# Fitting an antibody to a DUF3173 protein

The target is a DUF3173 domain-containing protein from Bacillales, possibly just one domain of it: MRKITVEKTARILNDFNISFTEGAVKSLVQRQLLKTVPLEYEKRRNSKYNFAIPIKTLGDFLRDKGFTDDEIKNALPYGVEI

The starting design is an antibody Fv: VH: EVQLVESGGGLVQPGGSLRLSCAASGFTFSDSYMHWVRQAPGKGLEWLGEIEVGDGDTDYADSVKGRFTISADTSKNTAYLQMNSLRAEDTAVYYCARALDDELSQALDYWGQGTLVTVSS VL: DIQMTQSPSSLSASVGDRVTITCRASQDIFDDLAWYQQKPGKAPKLLIYSASSLESGVPSRFSGSGSGTDFTLTISSLQPEDFATYYCQQEWNYPFTFGQGTKVEIK

Co-folded model of the target and the binder:
Amino acid sequence: MRKITVEKTARILNDFNISFTEGAVKSLVQRQLLKTVPLEYEKRRNSKYNFAIPIKTLGDFLRDKGFTDDEIKNALPYGVEI
Amino acid sequence: EVQLVESGGGLVQPGGSLRLSCAASGFTFSDSYMHWVRQAPGKGLEWLGEIEVGDGDTDYADSVKGRFTISADTSKNTAYLQMNSLRAEDTAVYYCARALDDELSQALDYWGQGTLVTVSS
Amino acid sequence: DIQMTQSPSSLSASVGDRVTITCRASQDIFDDLAWYQQKPGKAPKLLIYSASSLESGVPSRFSGSGSGTDFTLTISSLQPEDFATYYCQQEWNYPFTFGQGTKVEIK
Repeated sequence: MRKITVEKTARILNDFNISFTEGAVKSLVQRQLLKTVPLEYEKRRNSKYNFAIPIKTLGDFLRDKGFTDDEIKNALPYGVEI
Repeated sequence: EVQLVESGGGLVQPGGSLRLSCAASGFTFSDSYMHWVRQAPGKGLEWLGEIEVGDGDTDYADSVKGRFTISADTSKNTAYLQMNSLRAEDTAVYYCARALDDELSQALDYWGQGTLVTVSS
Repeated sequence: DIQMTQSPSSLSASVGDRVTITCRASQDIFDDLAWYQQKPGKAPKLLIYSASSLESGVPSRFSGSGSGTDFTLTISSLQPEDFATYYCQQEWNYPFTFGQGTKVEIK
């Protein structure tokens, strides 16, 4: 399952004008508006956080905000299926 | 220790077919992403395609789409590149490689030694 | 497709020199960039992943930087074993394209 770091999530959400900081993403996670999966210590070399966001979860979140499938697909990696 | 060993390269005529094998050991093959990369003599690296071994999902470069097929056999820990309708411009060393992180990074941390394919009339 | 352009295509340098190689993406790839070293007759070897993360066993004189579209590989003090061809590769989206390579030669 493809997943994305909190850091990259913040950059993507900034592009959508939804949130502008890693702290805002963390707030969405704490409020259970974004589901997460654990990020193993060995895979945390490029992240400050011990969790990551599944790409499908981020796609679903953006769709719930009213963005089109084309907008979401163009902003997420790997030609994500929504 | 991770090992990838390509085999099956050789001389083939234009329009011919050839199957390359990539025998893997030292990691959980069924959880991996395997890539094929080629290098024509004196030229740079060209990414050809990828397989998510666990579900068989594949993706290909346009230069080979429709002619090359990537597959995997988890019972043999082996990935395959089936090459059909070969052309002179397919002459290259063919590498298989493993993705570093199958979920966060597609950087290729282990490569085989390469196998040479020569397409000549 | 995402085009990856390396600069320079080749360079000549002496042992001990600081060497800088750049890689430019045709669109934003965040930090999804890898650097490889290749010596003649050998498979490529991963040096840097995720733009700036040093692969295990790679000497600390190698470093990577950048994000978005502009990326740099730096060798702080060139050693005899560093004369090779270097490639960047974007890992953001299919197809995972390589740069054309940069050959580092003895001056």

Numbering runs sequentially along each chain. Antibody residues are marked VH or VL, and unmarked residues belong to the target.

The site combines positively charged loop residues (Arg2, Lys3, Lys43, Arg45), a helix carrying Lys8 and Arg11, and a loop around Pro77 and Tyr78. Every structure and binding effect here comes from computation, not measurement.

## 1. VH Leu100Glu/Leu104Ile and VL Tyr49Glu

Is this variant worth pursuing for binding? Yes, it is predicted to bind better, and all three substitutions stay.

VL Glu49, in the framework, trades tyrosine's hydrogen bond to Arg45 for a salt bridge. In CDR-H3, VH Ile104 adds Ile4 and Thr5 to leucine's contacts with Lys3 and Leu39, while VH Glu100 only grazes Arg45. Better charge pairing and broader packing may together outweigh lost salt bridges to Lys3 and Lys43.

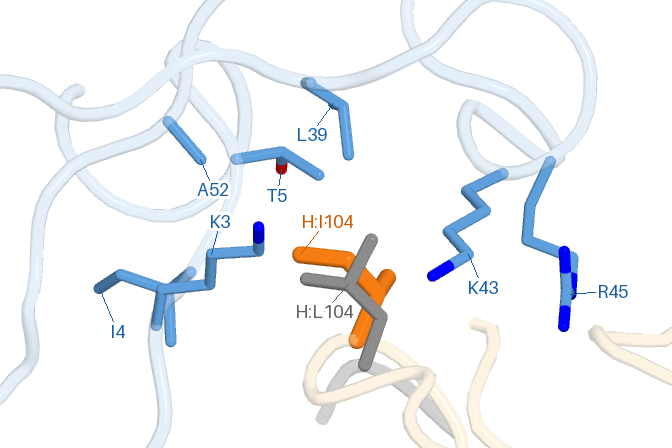
VH Leu104Ile near Lys3, Ile4, Thr5 and Leu39, with the old side chain gray, the new one orange and target residues blue. Only one of the repeated predictions is pictured each time, with dashes for its possible hydrogen bonds; some don't hold up in repeat predictions, and the text doesn't count them.

## 2. VL Asp28Tyr/Phe30Tyr/Asp32Glu

True or false: these CDR-L1 substitutions strengthen binding. False; predicted binding weakens, so they are dropped.

VL Tyr30 gains a hydrogen bond to Asp15, and VL Glu32 keeps the salt bridge to Lys8. However, VL Tyr28 gives up aspartate's salt bridge to Arg11, one plausible cost.

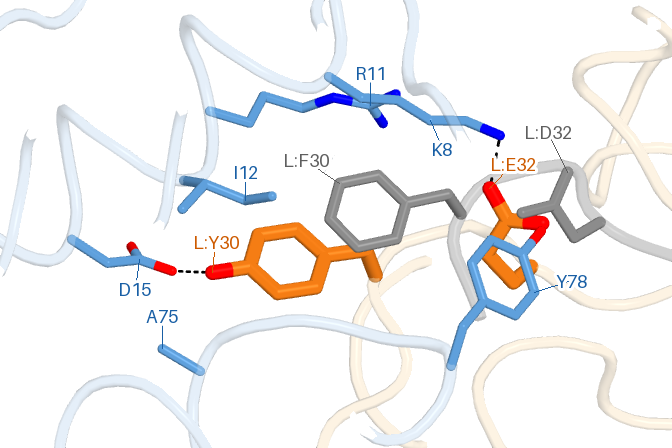
VL Phe30Tyr/Asp32Glu with Lys8, Arg11, Ile12 and Asp15.

## 3. VL Asn93His

Would this substitution compromise the hold on the target? Unlikely; the modelled hold tightens, and it is kept.

In CDR-L3, asparagine touches Pro77 and hydrogen-bonds to the backbone of Tyr78 and Gly79. Histidine lies against all three plus Asn74, and bonds to the Leu76 backbone instead. Neighboring VL Trp92 also gains contacts. A ring that both packs and hydrogen-bonds seems to suit this loop.

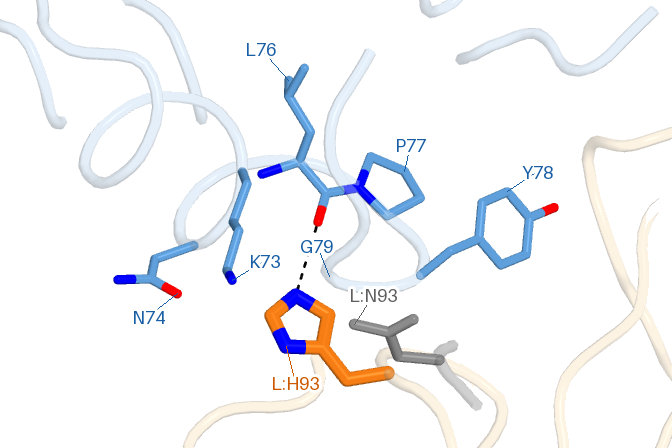
VL Asn93His beside Asn74 and Leu76 through Gly79.

## 4. VL Ser52Asp

Does this variant retain less affinity than the best design so far? Yes, it is predicted to retain less, so serine stays.

The CDR-L2 serine hydrogen-bonds to Asn46, whereas aspartate hardly reaches it. Negative charge apparently offers little against this neutral partner.

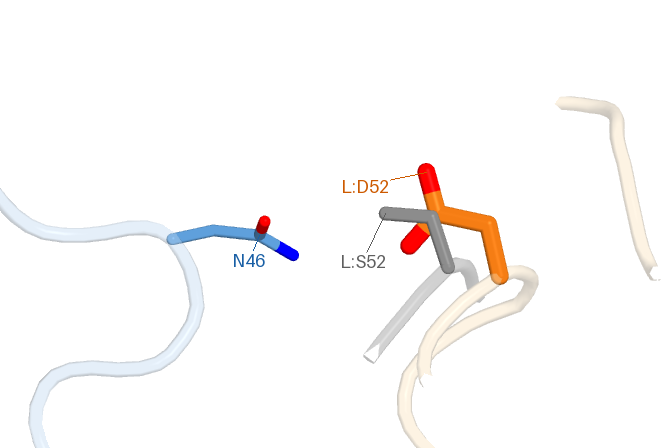
VL Ser52Asp next to Asn46.

## 5. VH Gln106Glu

Should this substitution go into affinity maturation? Yes; it boosts predicted binding and is carried forward.

Glutamate keeps glutamine's packing against Tyr78 and adds a hydrogen bond to it. Its charge probably also suits nearby Arg2, with which it forms a salt bridge in later models.

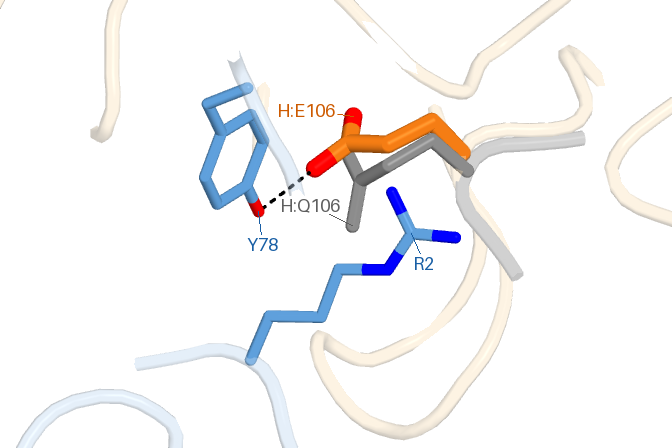
VH Gln106Glu with Arg2 and Tyr78.

## 6. VL Tyr94Arg

Is this variant worth pursuing? No, it is predicted to bind far worse and is set aside.

The CDR-L3 tyrosine rests against Tyr78 and Val80. Arginine hydrogen-bonds to the loop's backbone but loses that packing and brings a positive charge close to Arg2. Both changes probably hurt.

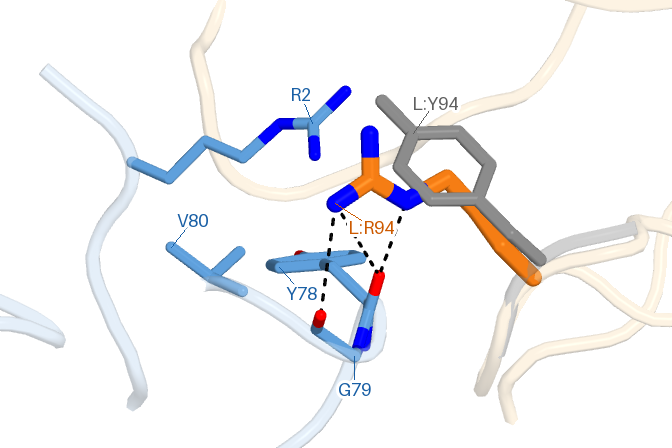
VL Tyr94Arg among Arg2, Tyr78, Gly79 and Val80.

## 7. VH Asp102Asn/Ile104Leu and VL His93Gly

True or false: this combination strengthens binding. False; computed binding falls sharply, and none of it is kept.

VH Asn102 picks up Lys43, and VH Leu104 retains isoleucine's contacts. VL Gly93, with no side chain, loses nearly everything histidine does along the Pro77 loop. That is the likeliest cause, though it is not tested alone.

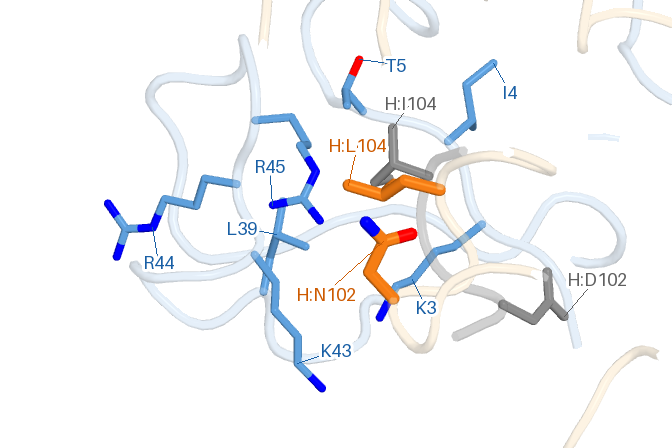
VH Asp102Asn/Ile104Leu with Lys3, Thr5, Leu39 and Lys43.

## 8. VH Asp102Ser

Would this CDR-H3 substitution compromise the hold? Yes, the predicted hold loosens, so it is not adopted here.

Aspartate has no stable target contact, while serine touches Lys43. Elsewhere, VL Asp31 loses a hydrogen bond to Asn46. These contacts do not clearly explain the decline.

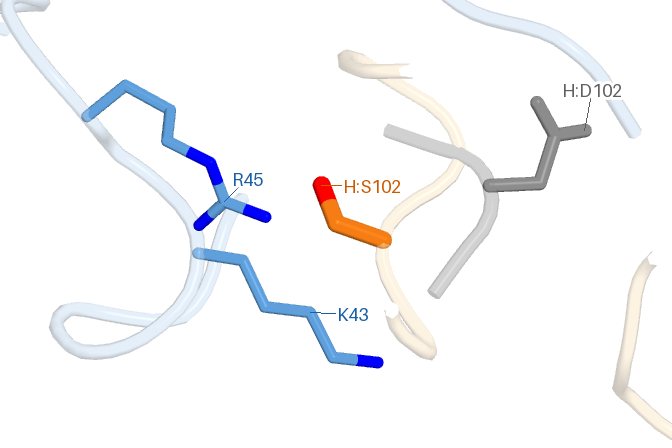
VH Asp102Ser near Lys43 and Arg45, with the old binder laid onto the new pose.

## 9. VH Asp102Ser and VL Ser50Thr/Glu91Asp

Does this variant retain less affinity than the best design so far? No, it is predicted to hold more, and all three substitutions are adopted.

VL Thr50 preserves serine's contacts with Arg45 and Asn46 and adds another hydrogen bond to Asn46, although VL Asp31 and VL Ser53 lose theirs. VL Asp91 newly brushes Tyr78, and VH Ser102 again touches Lys43. Since VH Asp102Ser alone fares worse, the gain presumably depends on one or both VL substitutions.

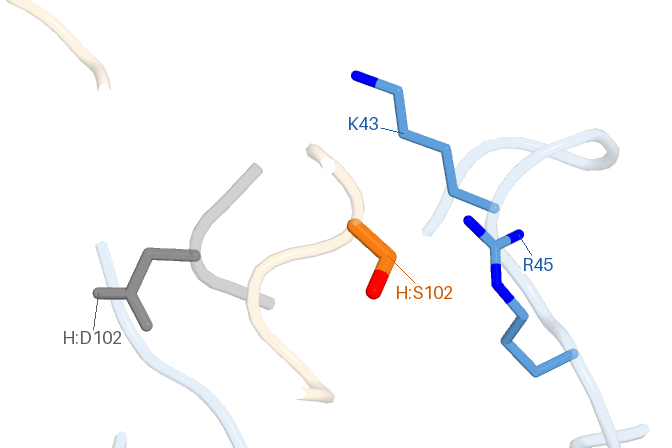
VH Asp102Ser with Lys43 and Arg45, the old binder superimposed on the new pose.

## 10. VL Phe96Gly

Should this substitution go into affinity maturation? No; it severely undermines predicted binding.

The CDR-L3 phenylalanine sits against Tyr78, and glycine probably leaves a gap there. Packing on Arg2, Ile12 and Ala75 disappears too, and new polar contacts elsewhere do not appear to compensate.

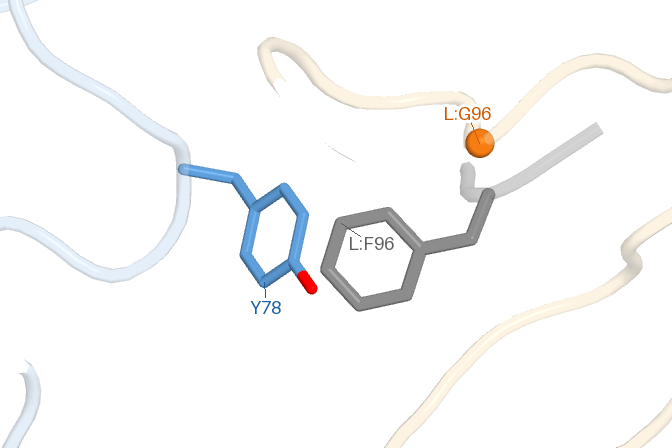
VL Phe96Gly beside Tyr78.

## 11. VL Glu49Gln/Ser52Leu/Trp92Met

Is this variant worth pursuing? No, it is expected to bind much worse and is discarded.

VL Gln49 reduces the Arg45 salt bridge to a hydrogen bond, and VL Leu52 touches Asn46 without serine's hydrogen bond. VL Met92 keeps a backbone bond to Tyr78 but loses tryptophan's broad contact with Ala75, Leu76 and Pro77. Any of these could contribute.

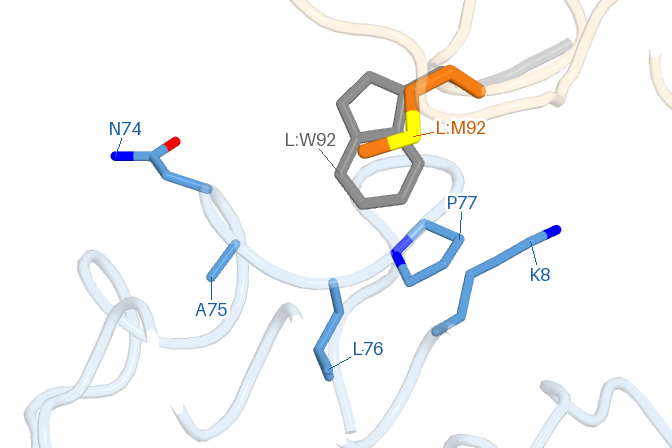
VL Trp92Met facing Ala75, Leu76 and Pro77.

## 12. VL His93Phe

True or false: this substitution strengthens binding. False; modelled binding is far weaker, so histidine stays.

Phenylalanine still covers Leu76 through Gly79, but it loses Asn74 and cannot hydrogen-bond to the Leu76 backbone. This suggests that histidine's polar nitrogens matter as well as its flat shape.

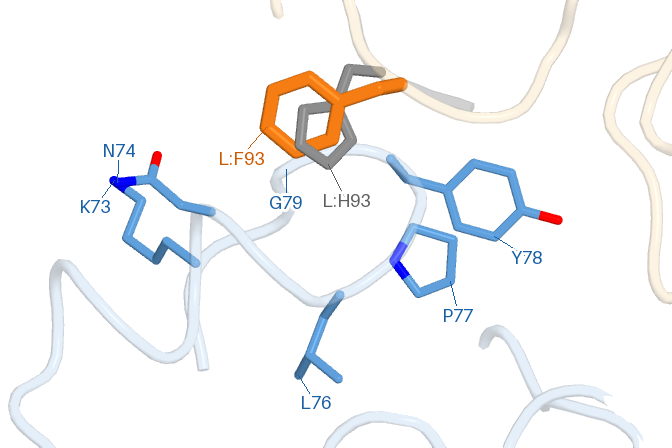
VL His93Phe against Asn74 and Leu76 through Gly79.

## 13. VH Glu50Asp

Would this CDR-H2 substitution compromise the hold? Unlikely; the predicted hold is about the same, and glutamate remains.

Both acids form a salt bridge with Arg2, so the position seems to tolerate a shorter side chain of the same charge.

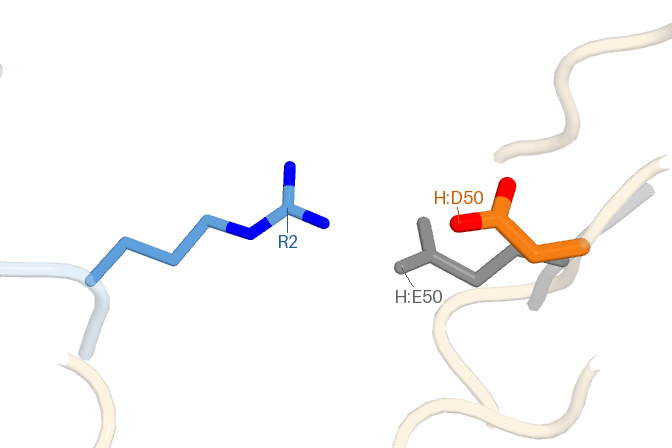
VH Glu50Asp next to Arg2.

## 14. VH Asp59Ala/Ser102Trp and VL Trp92Asp

Does this variant retain less affinity than the best design so far? Yes, far less by prediction, and it is dropped.

VH Ala59 gives up only a faint contact with Val80, and VH Trp102 touches Lys43 as serine does. VL Asp92, like methionine before it, loses the packing from Ala75 to Pro77. That repeated loss is suggestive, but CDR-H3 salt bridges to Lys3 and Arg45 also vanish.

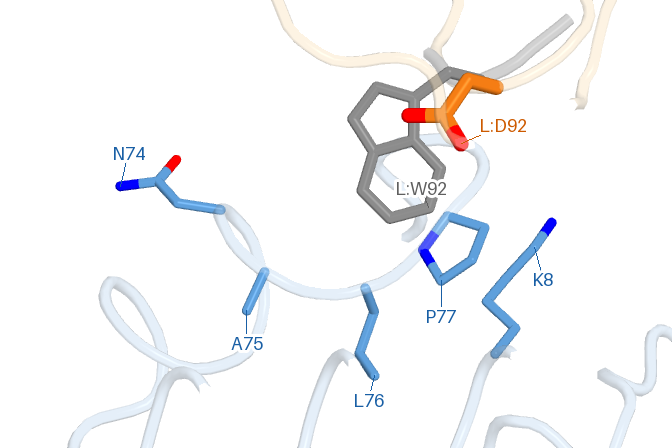
VL Trp92Asp with Ala75, Leu76 and Pro77.

## 15. VH Glu106Met and VL Phe30Arg/Ser53Thr

Should these substitutions go into affinity maturation? No; they greatly weaken computed binding.

VH Met106 stays against Tyr78 but forfeits the Arg2 salt bridge. VL Arg30 pairs with Asp15 at the expense of phenylalanine's packing on Lys8, Arg11 and Ile12, and VL Thr53 swaps contact with Arg45 for a hydrogen bond to Asn46. Removing an acid and adding a base probably suits this positive surface poorly.

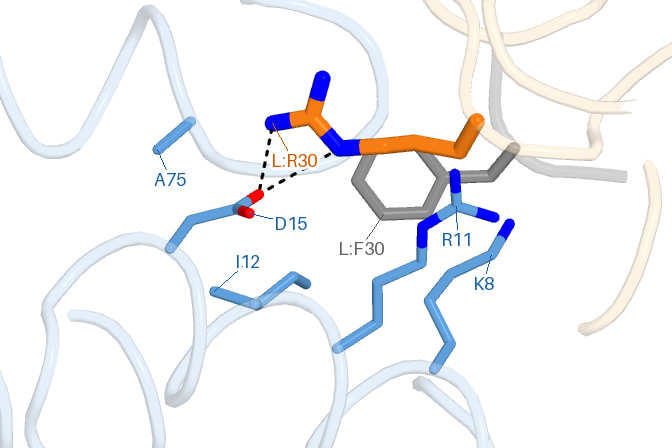
VL Phe30Arg near Lys8, Arg11, Ile12 and Asp15.

## 16. VH Glu103Ile and VL Asp32Gln/His93Tyr

Is this variant worth pursuing? No, it is predicted to bind far worse and is left behind.

It removes the VH Glu103 salt bridge to Lys3, the VL Asp32 salt bridge to Lys8 and the histidine along the Pro77 loop. The resulting pose is too uncertain to say what the replacements do.

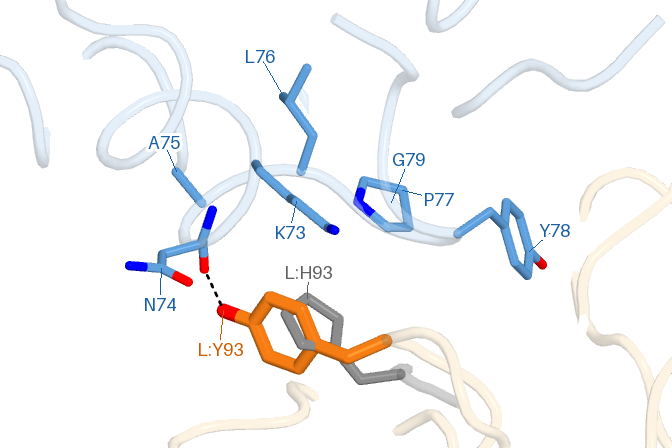
VL His93Tyr with target residues Lys73 through Gly79.

## 17. VH Glu100Leu/Asp101Gly and VL Tyr94Ile

True or false: this combination strengthens binding. False; predicted binding drops steeply, and it is not kept.

VH Leu100 loses the salt bridge that glutamate now makes with Arg45, and VH Gly101 loses light contacts with Lys43 and Arg45. VL Ile94 only skims Tyr78, giving up tyrosine's packing and its hydrogen bond to Arg2. The lost charges and lost ring may share the blame.

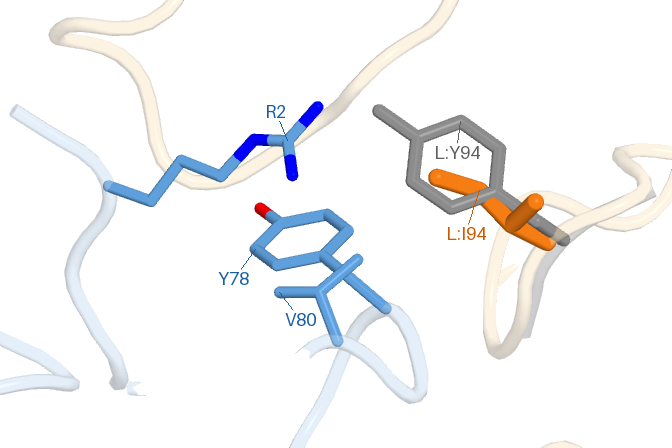
VL Tyr94Ile with Arg2, Tyr78 and Val80.

## What this target wants

The best design comes from trial 9, carrying VH Leu100Glu/Asp102Ser/Leu104Ile/Gln106Glu and VL Tyr49Glu/Ser50Thr/Glu91Asp/Asn93His. It is predicted to bind far better than the start, with a confidently modelled interface.

Its sequence is: VH: EVQLVESGGGLVQPGGSLRLSCAASGFTFSDSYMHWVRQAPGKGLEWLGEIEVGDGDTDYADSVKGRFTISADTSKNTAYLQMNSLRAEDTAVYYCARAEDSEISEALDYWGQGTLVTVSS VL: DIQMTQSPSSLSASVGDRVTITCRASQDIFDDLAWYQQKPGKAPKLLIETASSLESGVPSRFSGSGSGTDFTLTISSLQPEDFATYYCQQDWHYPFTFGQGTKVEIK

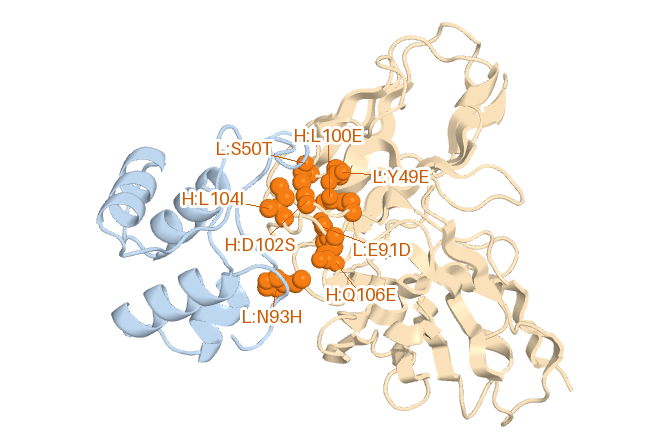
The final complex, with the target pale blue, the binder pale orange and side chains that differ from the start as orange spheres.

The predictions favor acids facing the target's positive residues: VH Glu50 (or aspartate) and VH Glu106 at Arg2, VH Glu103 at Lys3, VL Asp31 and VL Asp32 at Lys8, and VH Glu100 and VL Glu49 at Arg45.

Along the loop around Tyr78 they favor rings: VL Trp92, VL Tyr94, VL Phe96 and the hydrogen-bonding VL His93. VL Phe30 and VH Ile104 supply nonpolar packing elsewhere, while the small hydroxyl-bearing VL Thr50 and VL Ser52 suit Asn46.

The models argue against positive charge near Arg2, stripping rings from CDR-L3, a nonpolar ring at VL position 93, and an acid at VL position 52. Support is firmest for VH position 106 and VL positions 52, 93, 94 and 96, where single substitutions shift predicted binding.